# Design review: a nanobody against a lipocalin family protein from Aureivirga

The target is a lipocalin family protein from Aureivirga, and the sequence below may be one domain of it. Lipocalins are typically small β-barrel proteins, many of which carry hydrophobic molecules. The binder is a nanobody of 115 residues. Everything here, structures and binding effects alike, is computed in silico from how a model rates the interface; nothing is measured.

Target sequence: MKNLFKLLVLIILFTGCSSDDDSNEILDTPPPFSIINTWVVDSQVDGGEEIALNDCNSKYSMEVRGDNTCTVNRYLKNGEGDCINYTSELKWKQNNDGQFHFESDDGYFHAEGILIEDVLFVILFYENEFRRYKMVLN

Starting nanobody: EVQLVESGGGLVQAGESLRLSCAASGSFLYIFRMGWYRQPPGKQREGVAAININGSINYAESVKGRFAISKANAKNTVYLQMNSLRPEDTAVYYCKVEDFIGSYWGQGTQVTVSS

Here is the predicted structure of the unmutated complex.
């Protein structure tokens, strides 16, 4: 409830545009938020709660580029405890609802994203599994 | 506040059909999946059918060809058409909706199939 209210307030502030106060010394005029950035995972999200990452999956990143391409780096521990990088190349588009769709050419890996200010909420799908991530700028 | 309300359950004979509905209301952060699960008597809850935002559909093997999941144009209602019902389909059926921050469950609707 409170986290959802907090998100709604952030959306309203984002869409409400400029503040016109004279005391904005600590309020920088933020650059326009854009999906075109390098995003790093901040936390895994489940049931509205943030879940701590381990020393391996904390390295996940998404590099989203202006030519509608995206590189996703996943980091998973193997059975021996080694942290292995898996790199996927995706294409992205923004749908009519304003969310972002990412898909590999072979269709085995895809993601859905919603950008709220400088936070990218992502659902990564691989085969029959998915994970929710909160991503922040690098 | 999120609410999921299932309807359409009941008692039927084997071979008959039922159609379940789930009306979802409240504030969601972008729904990406809607689906149906069931809990047979004395068993764990199991997946039945799901429809994803990209339109793809998944069915449990035991219901393929008999059950069909669909969404209304309003996008906040999901249906389960259950044909050729069998006694082993007897269960409480639950609607599930998933968005970017959580998974939400309905309260369940009883389906009982007698021989």
């Amino acid at each position: 409830m409170k986290n959802l209210f907090k998100l709604l307030v952030l959306i309203i502030l984002f869409t409400g545009c400029s503040s016109d106060d004279d005391s904005n010394e600590i309020l920088d005029t933020p650059p326009p938020f854009s999906i075109i950035n390098t995003w790093v995972v901040d936390s895994q999200v489940d049931g509205g709660e943030e879940i701590a990452l381990n020393d391996c999956n904390s390295k996940y990143s998404m590099e989203v580029r202006g030519d509608n391409t995206c590189t996703v780096n996943r980091y998973l521990k193997n059975g021996e405890g080694d942290c292995i990088n898996y790199t996927s190349e995706l294409k992205w588009k923004q749908n009519n609802d304003g969310q972002f769709h990412f898909e590999s050419d072979d269709g085995y890996f895809h993601a859905e994203g919603i950008l709220i200010e400088d936070v990218l909420f992502v659902i990564l799908f691989y085969e029959n599994e998915f994970r929710r991530y909160k991503m922040v700028l690098n | 506040e999120v609410q999921l309300v299932e309807s359409g359950g009941g008692l039927v004979q084997a071979g008959e059909s039922l159609r379940l509905s789930c009306a979802a209301s409240g504030s969601f952060l972008y729904i990406f999946r809607m689906g149906w699960y069931r809990q047979p008597p004395g068993k764990q809850r199991e997946g039945v059918a799901a429809i994803n935002i990209n339109g793809s559909i998944n069915y449990a093997e035991s219901v393929k060809g008999r059950f069909a999941i669909s969404k209304a144009n309003a996008k906040n209602t999901v249906y389960l058409q259950m044909n050729s019902l069998r006694p082993e389909d007897t269960a409480v059926y639950y609607c599930k909706v998933e968005d970017f921050i959580g998974s939400y469950w309905g309260q369940g609707t009883q389906v009982t199939v007698s021989s």

Residues are numbered sequentially along each chain, not by an antibody scheme.

The site on the target is mostly strand surface. Its greasy part is formed by I114, I116, F121, V122, I123, F125 and F130. Polar and charged residues border it: Q99, E112 and R132 on strands, and D97 in a loop. Another loop offers the backbone of G47 and G48, beside V45.

In the starting model, the binder reaches this site with CDR1 and CDR3. From CDR1, L29 and Y30 lie against I114, and F32 sits among I123, F125, F130 and R132. From CDR3, F100 fills the greasy patch between E112 and I123, I101 pairs backbone to backbone with G47 and G48, and E98 forms a salt bridge with R132. D99 and G102 also hold R132 through their backbones, and S103 hydrogen-bonds to it.

## 1. I53S, F100Y, I101V

This candidate changes CDR2 at I53S and CDR3 at F100Y and I101V. It is computed to be favorable and becomes the best design so far. Y100 keeps all of F100's contacts in the greasy patch and adds hydrogen bonds to Q99 and to the backbone of G113. V101 still touches F121 but loses V45 and the backbone pairing with the glycine loop. Position 53 has no steady target contact before or after. The likely gain is the tyrosine's hydroxyl, which adds polar bonding to an aromatic ring that already fits, though the three changes are not separated.

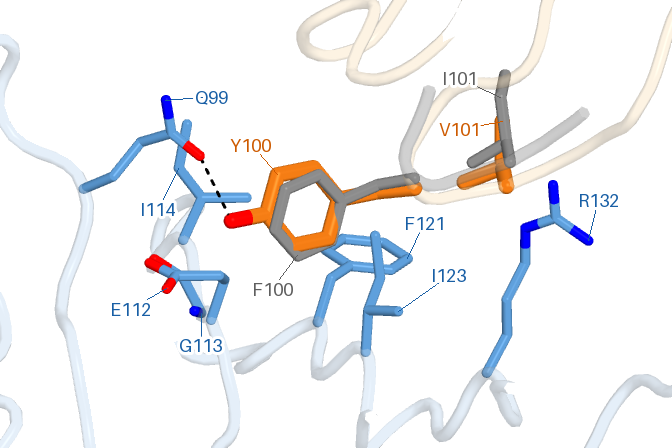
Close-up of F100Y and I101V near target residues Q99, G113, I114 and F121, with the old side chains gray, the new ones orange and the target's residues blue. Throughout, dashed lines are the polar contacts of just the one model drawn; the text follows the consensus of the predictions, so the two can differ.

## 2. Y30W, Y100P, V101K

Here Y30W alters CDR1, while Y100P and V101K alter CDR3. The candidate comes out behind in the prediction, so the best design so far stays. W30 keeps contact with Q99 but trades I114 for E112. P100 retains only F121 and I123 of the tyrosine's broad contact and loses both hydrogen bonds. K101 has only marginal contact with V45 and R132. A plausible reason is that proline offers neither an aromatic ring nor a side-chain hydrogen bond at position 100, but the other changes may contribute.

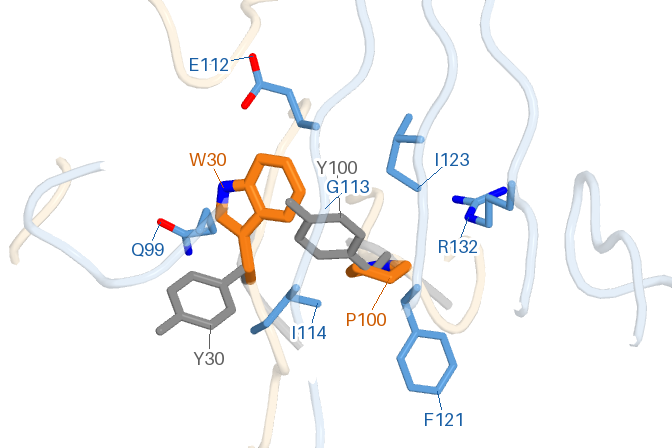
Close-up of Y100P and Y30W near target residues Q99, E112, F121 and I123.

## 3. D99F, V101T, G102S

Three neighbors in CDR3 change together: D99F, V101T and G102S. The calculation strongly disfavors the result, and the best design so far is kept. Before the changes, D99 and G102 each hold R132 by a backbone hydrogen bond, and V101 rests on F121. Afterwards the model cannot place the binder with any confidence, so there are no new contacts to read. Because D99 and G102 work through their backbones, the old contacts do not explain why new side chains there should cost so much.

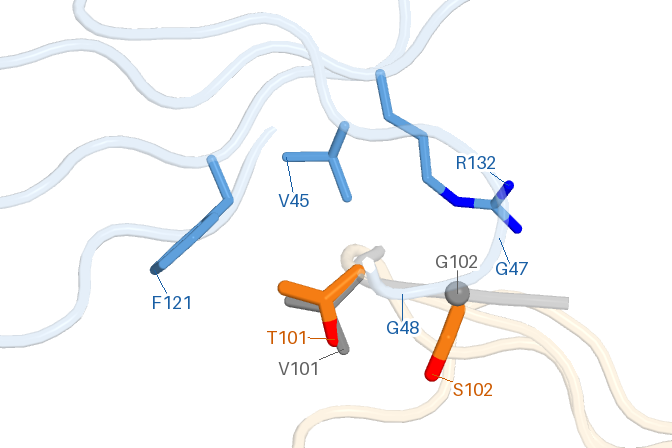
Close-up of V101T and G102S near target residues V45, G47, G48, F121 and R132.

## 4. L29Y, Y100H, G102S

This candidate combines L29Y in CDR1 with Y100H and G102S in CDR3. It falls far behind in the prediction and is not carried forward. In the best design so far, L29 lies against I114, I116 and F121, a wholly greasy set of neighbors, and Y100 spans the patch while bonding to Q99 and G113. The variant has no reliable modelled position. One possible reason is that both L29Y and Y100H bring more polar side chains to greasy surroundings, but the calculation does not say which change matters.

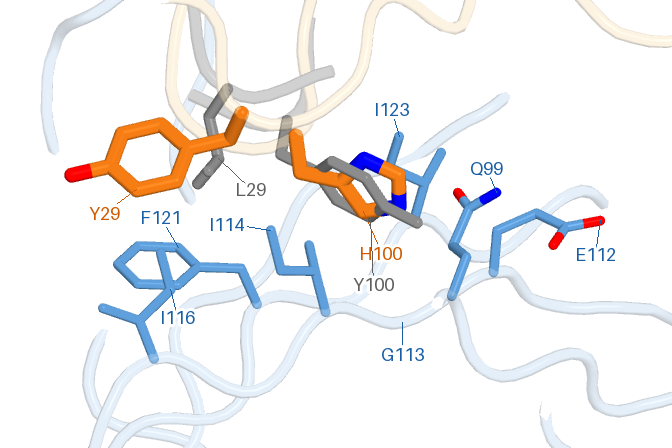
Close-up of Y100H and L29Y near target residues Q99, I114, I116 and F121.

## 5. Y30N, D99E, V101D

The changes are Y30N in CDR1 and D99E and V101D in CDR3. The candidate is computed to be very unfavorable, leaving the best design so far in place. Y30 had been touching Q99 and I114, V101 had been against F121, and D99 had been bonding to R132 through its backbone. None of these contacts can be traced in the variant, whose placement is uncertain. V101D is a reasonable suspect, since it puts a negative charge where a greasy side chain meets an aromatic ring, but it is not tested alone.

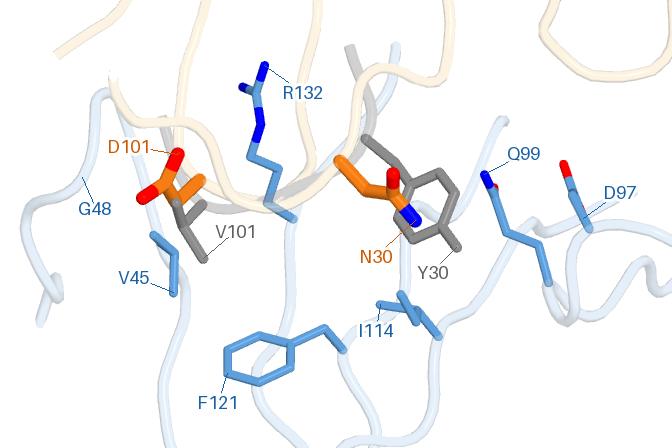
Close-up of V101D and Y30N near target residues V45, Q99, I114 and F121.

## 6. E98R, G102S

Both changes are in CDR3: E98R and G102S. Strongly disfavored by the calculation, this candidate leaves the best design so far unchanged. E98 rests against F130 and forms a salt bridge with R132, while G102 bonds to R132 through its backbone. With the changes, the model no longer settles on a dependable interface. E98R replaces an attraction with a likely repulsion, arginine facing arginine. That is a sufficient suspicion, though G102S comes along with it.

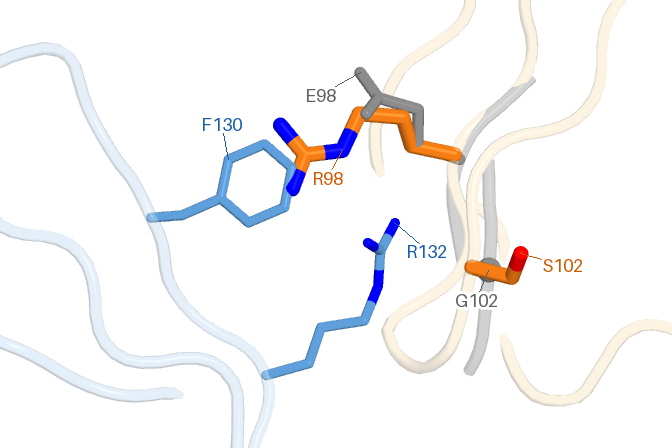
Close-up of E98R and G102S near target residues F130 and R132, with the variant laid onto the earlier design's pose.

## 7. Y30V, E98R

Y30V shortens a CDR1 side chain, and E98R reverses a charge in CDR3. The pair comes out far behind in the prediction; the best design so far remains. Y30's contacts with Q99 and I114 and E98's salt bridge with R132 both belong to an interface the model no longer reproduces with confidence. The charge reversal beside R132 again offers the simpler explanation, while the effect of Y30V cannot be read from this pair.

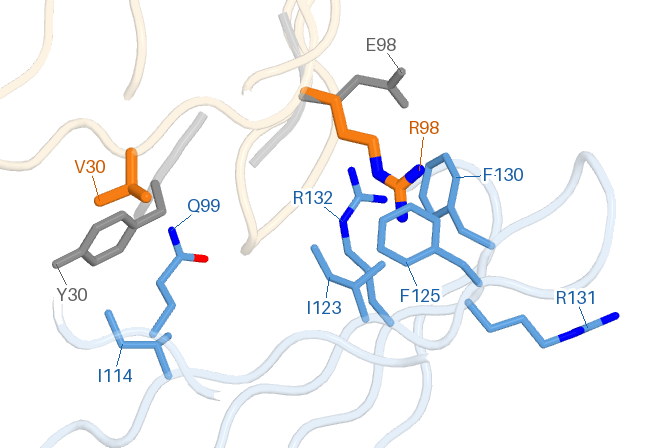
Close-up of Y30V and E98R near target residues Q99, I114, F130 and R132, with the variant laid onto the earlier design's pose.

## 8. Y30R, S103K

Y30R in CDR1 and S103K in CDR3 each introduce a positive charge. The calculation puts this candidate far below the best design so far, which is retained. Y30 had contacted Q99 and I114, and S103 had hydrogen-bonded to R132. The new side chains have no trustworthy modelled contacts. Lysine near R132 would be expected to repel it, but Y30R may share the cost.

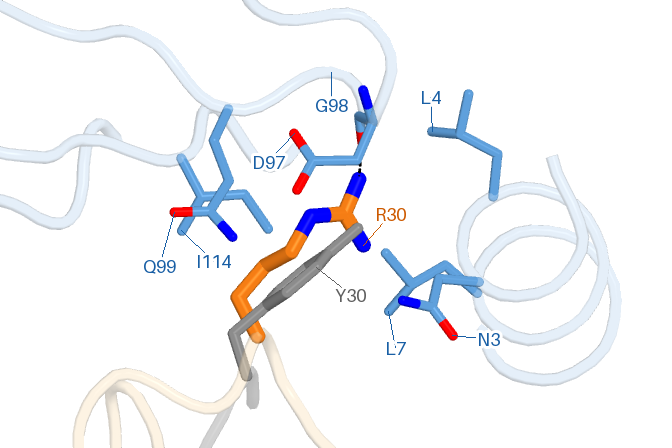
Close-up of Y30R near target residues D97, Q99 and I114.

## 9. Y30F, Y100V

Y30F removes a hydroxyl in CDR1, and Y100V replaces the central CDR3 tyrosine with a small aliphatic residue. This is computed to be a large step backward, and the best design so far stands. Y30F keeps the ring that sits by Q99 and I114. Y100V gives up more: valine has no aromatic ring to cover the patch and no side-chain group to bond with Q99 or G113. That loss probably matters most, although the model gives no dependable pose to confirm it.

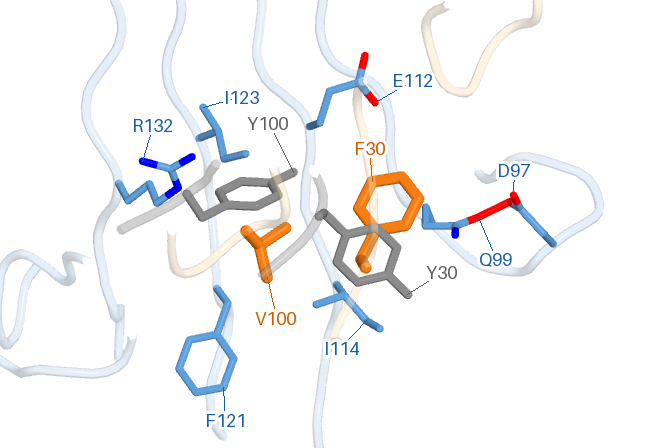
Close-up of Y100V and Y30F near target residues Q99, E112, I114, F121 and I123.

## 10. L29F, G102S

L29F enlarges a greasy CDR1 side chain, and G102S adds a small polar one in CDR3. The candidate is favored by the calculation and becomes the best design so far. F29 keeps F121 but leaves I114 and I116, while Y30 moves from Q99 to I116. S102 retains the backbone bond to R132 and gains contact with G47. Elsewhere, I31 bonds to Q99 through its backbone and S53 bonds to D97, while E98 loses its salt bridge with R132 and V101 its contact with F121. The gain may come from this wider rearrangement, and neither change can claim it alone.

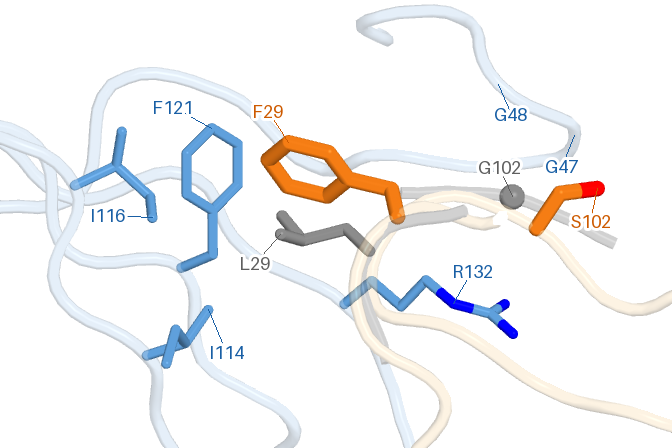
Close-up of L29F and G102S near target residues G47, I114, I116, F121 and R132.

## 11. F29Y, F32S, V101N

CDR1 changes at F29Y and F32S, and CDR3 at V101N. The outcome is computed to be far worse, so nothing is carried forward. F29 sits on F121, F32 among I123, F125 and F130, and V101 now against V45 with a backbone pairing to G48. The variant has no well-defined pose. F32S likely hurts, because a small polar serine cannot fill the space of a phenylalanine among greasy neighbors, but it is one change of three.

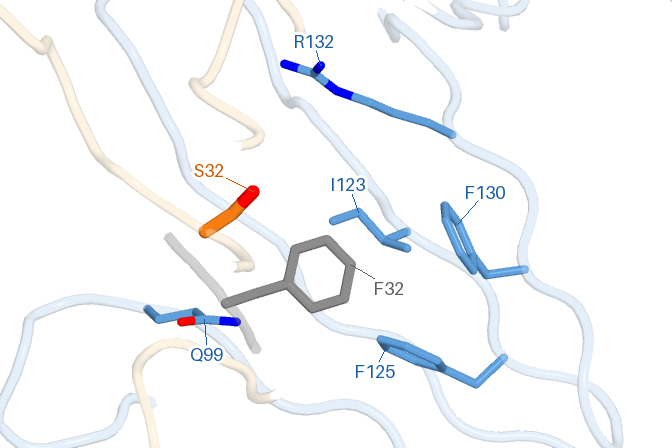
Close-up of F32S near target residues I123, F125, F130 and R132.

## 12. F29Y, S53R, V101S

This candidate carries F29Y in CDR1, S53R in CDR2 and V101S in CDR3. It lands far behind in the prediction, and the best design so far holds. F29 had touched F121, S53 had bonded to D97, and V101 had met V45 while pairing with G48. No replacement contacts can be read with confidence. V101S swaps a greasy side chain for a polar one beside V45, a possible cost; arginine's charge should suit D97, so the contacts leave the size of the drop unexplained.

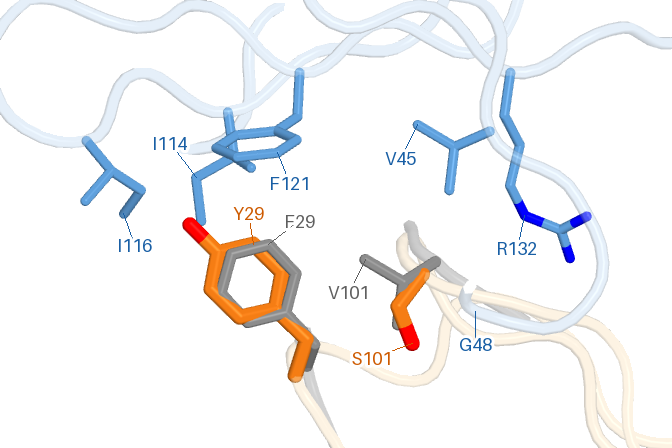
Close-up of V101S and F29Y near target residues V45, G48, I116 and F121.

## 13. Y30V, N54S

Y30V in CDR1 is paired with N54S in CDR2. This candidate comes out ahead in the prediction and becomes the best design so far. Y30 had rested on I114 and I116; V30 keeps I114 and touches Q99 instead of I116. Position 54 has only slight contact with N95 in both models. A compact greasy side chain plausibly suits I114, but the gain belongs to the pair.

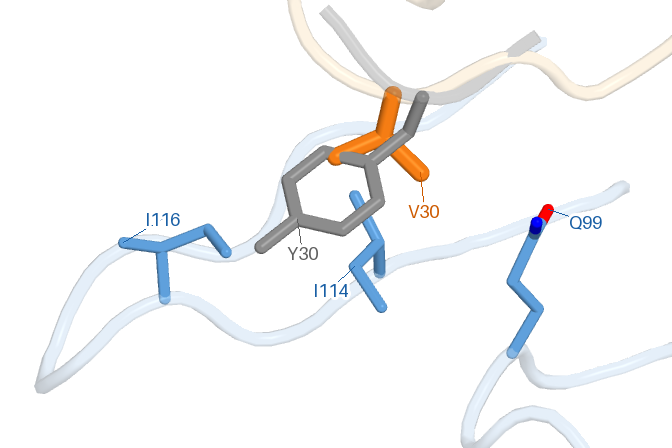
Close-up of Y30V near target residues Q99, I114 and I116.

## 14. E98R

The single change is E98R in CDR3. It is strongly disfavored by the calculation, and the best design so far is kept. E98 now touches F130 without a modelled salt bridge to R132, yet its replacement still costs the model its confident pose. With no other change present, the predicted loss belongs to E98R. A positive charge close to R132 remains the likely reason.

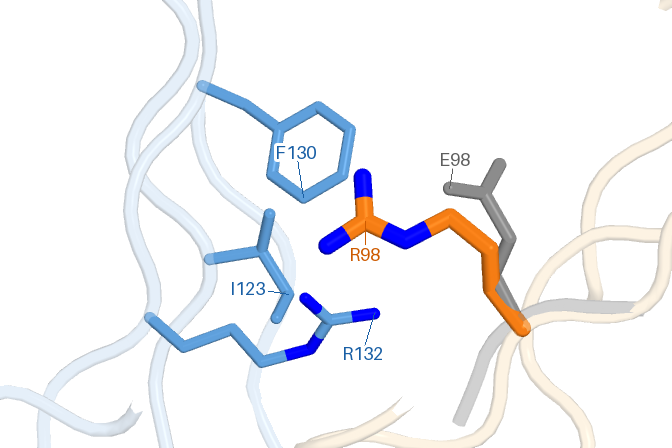
Close-up of E98R near target residues I123, F130 and R132, with the variant laid onto the earlier design's pose.

## 15. N52M

One CDR2 residue changes, N52M. The calculation favors it, and it becomes the best design so far. N52 has no steady contact with the target, whereas M52 lies against E112. The longer side chain probably gains by reaching a surface that asparagine does not, and the predicted improvement is its own.

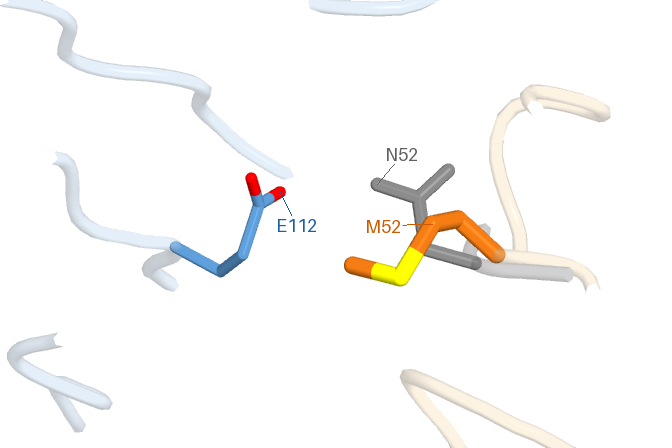
Close-up of N52M near target residue E112.

## The final design

The best design overall is the one with N52M added. It carries L29F, Y30V, N52M, I53S, N54S, F100Y, I101V and G102S, and is predicted to be far better than the start, with a confidently modelled interface.

Final nanobody: EVQLVESGGGLVQAGESLRLSCAASGSFFVIFRMGWYRQPPGKQREGVAAIMSSGSINYAESVKGRFAISKANAKNTVYLQMNSLRPEDTAVYYCKVEDYVSSYWGQGTQVTVSS

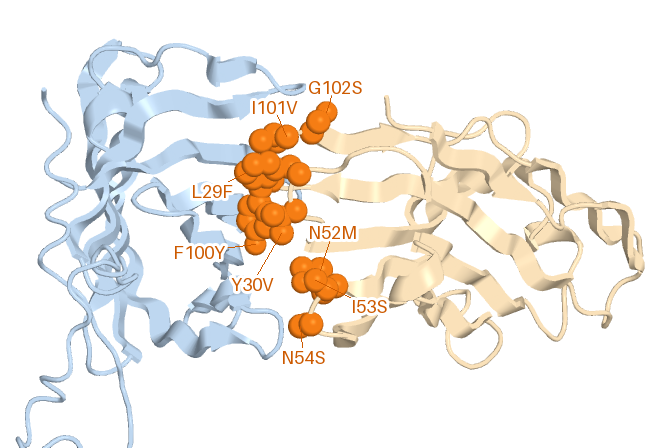
The whole final complex, with the target pale blue, the binder pale orange, and the side chains that differ from the start shown as orange spheres.

## What this target wants from a binder

The predictions favor a large aromatic side chain at position 100 that can also hydrogen-bond. Tyrosine covers the patch from E112 to I123 and bonds to Q99 and G113; proline, histidine and valine all appear in disfavored candidates, though never alone.

In CDR1, greasy side chains suit the ground around I114, I116 and F121. Position 29 accepts leucine or phenylalanine, while tyrosine appears only in poor company. Position 30 tolerates valine, which fares badly only alongside E98R. F32 is best kept among I123, F125 and F130, although its one replacement was bundled.

Position 98 gives the clearest warning: keep glutamate and avoid arginine near R132. Lysine at 103 is also doubtful there. At 101, isoleucine and valine are the safe choices beside V45 and the glycine loop; polar or charged replacements all sit in disfavored groups. Serine at 102 depends on its company, and D99 is best left alone, as both its replacements come in failing sets.

In CDR2, methionine at 52 gains contact with E112 by itself, and a small serine at 53 can bond to D97 and Q99. Together, the predictions favor a greasy, aromatic center, a few well-placed hydrogen bonds, and no added positive charge facing R132.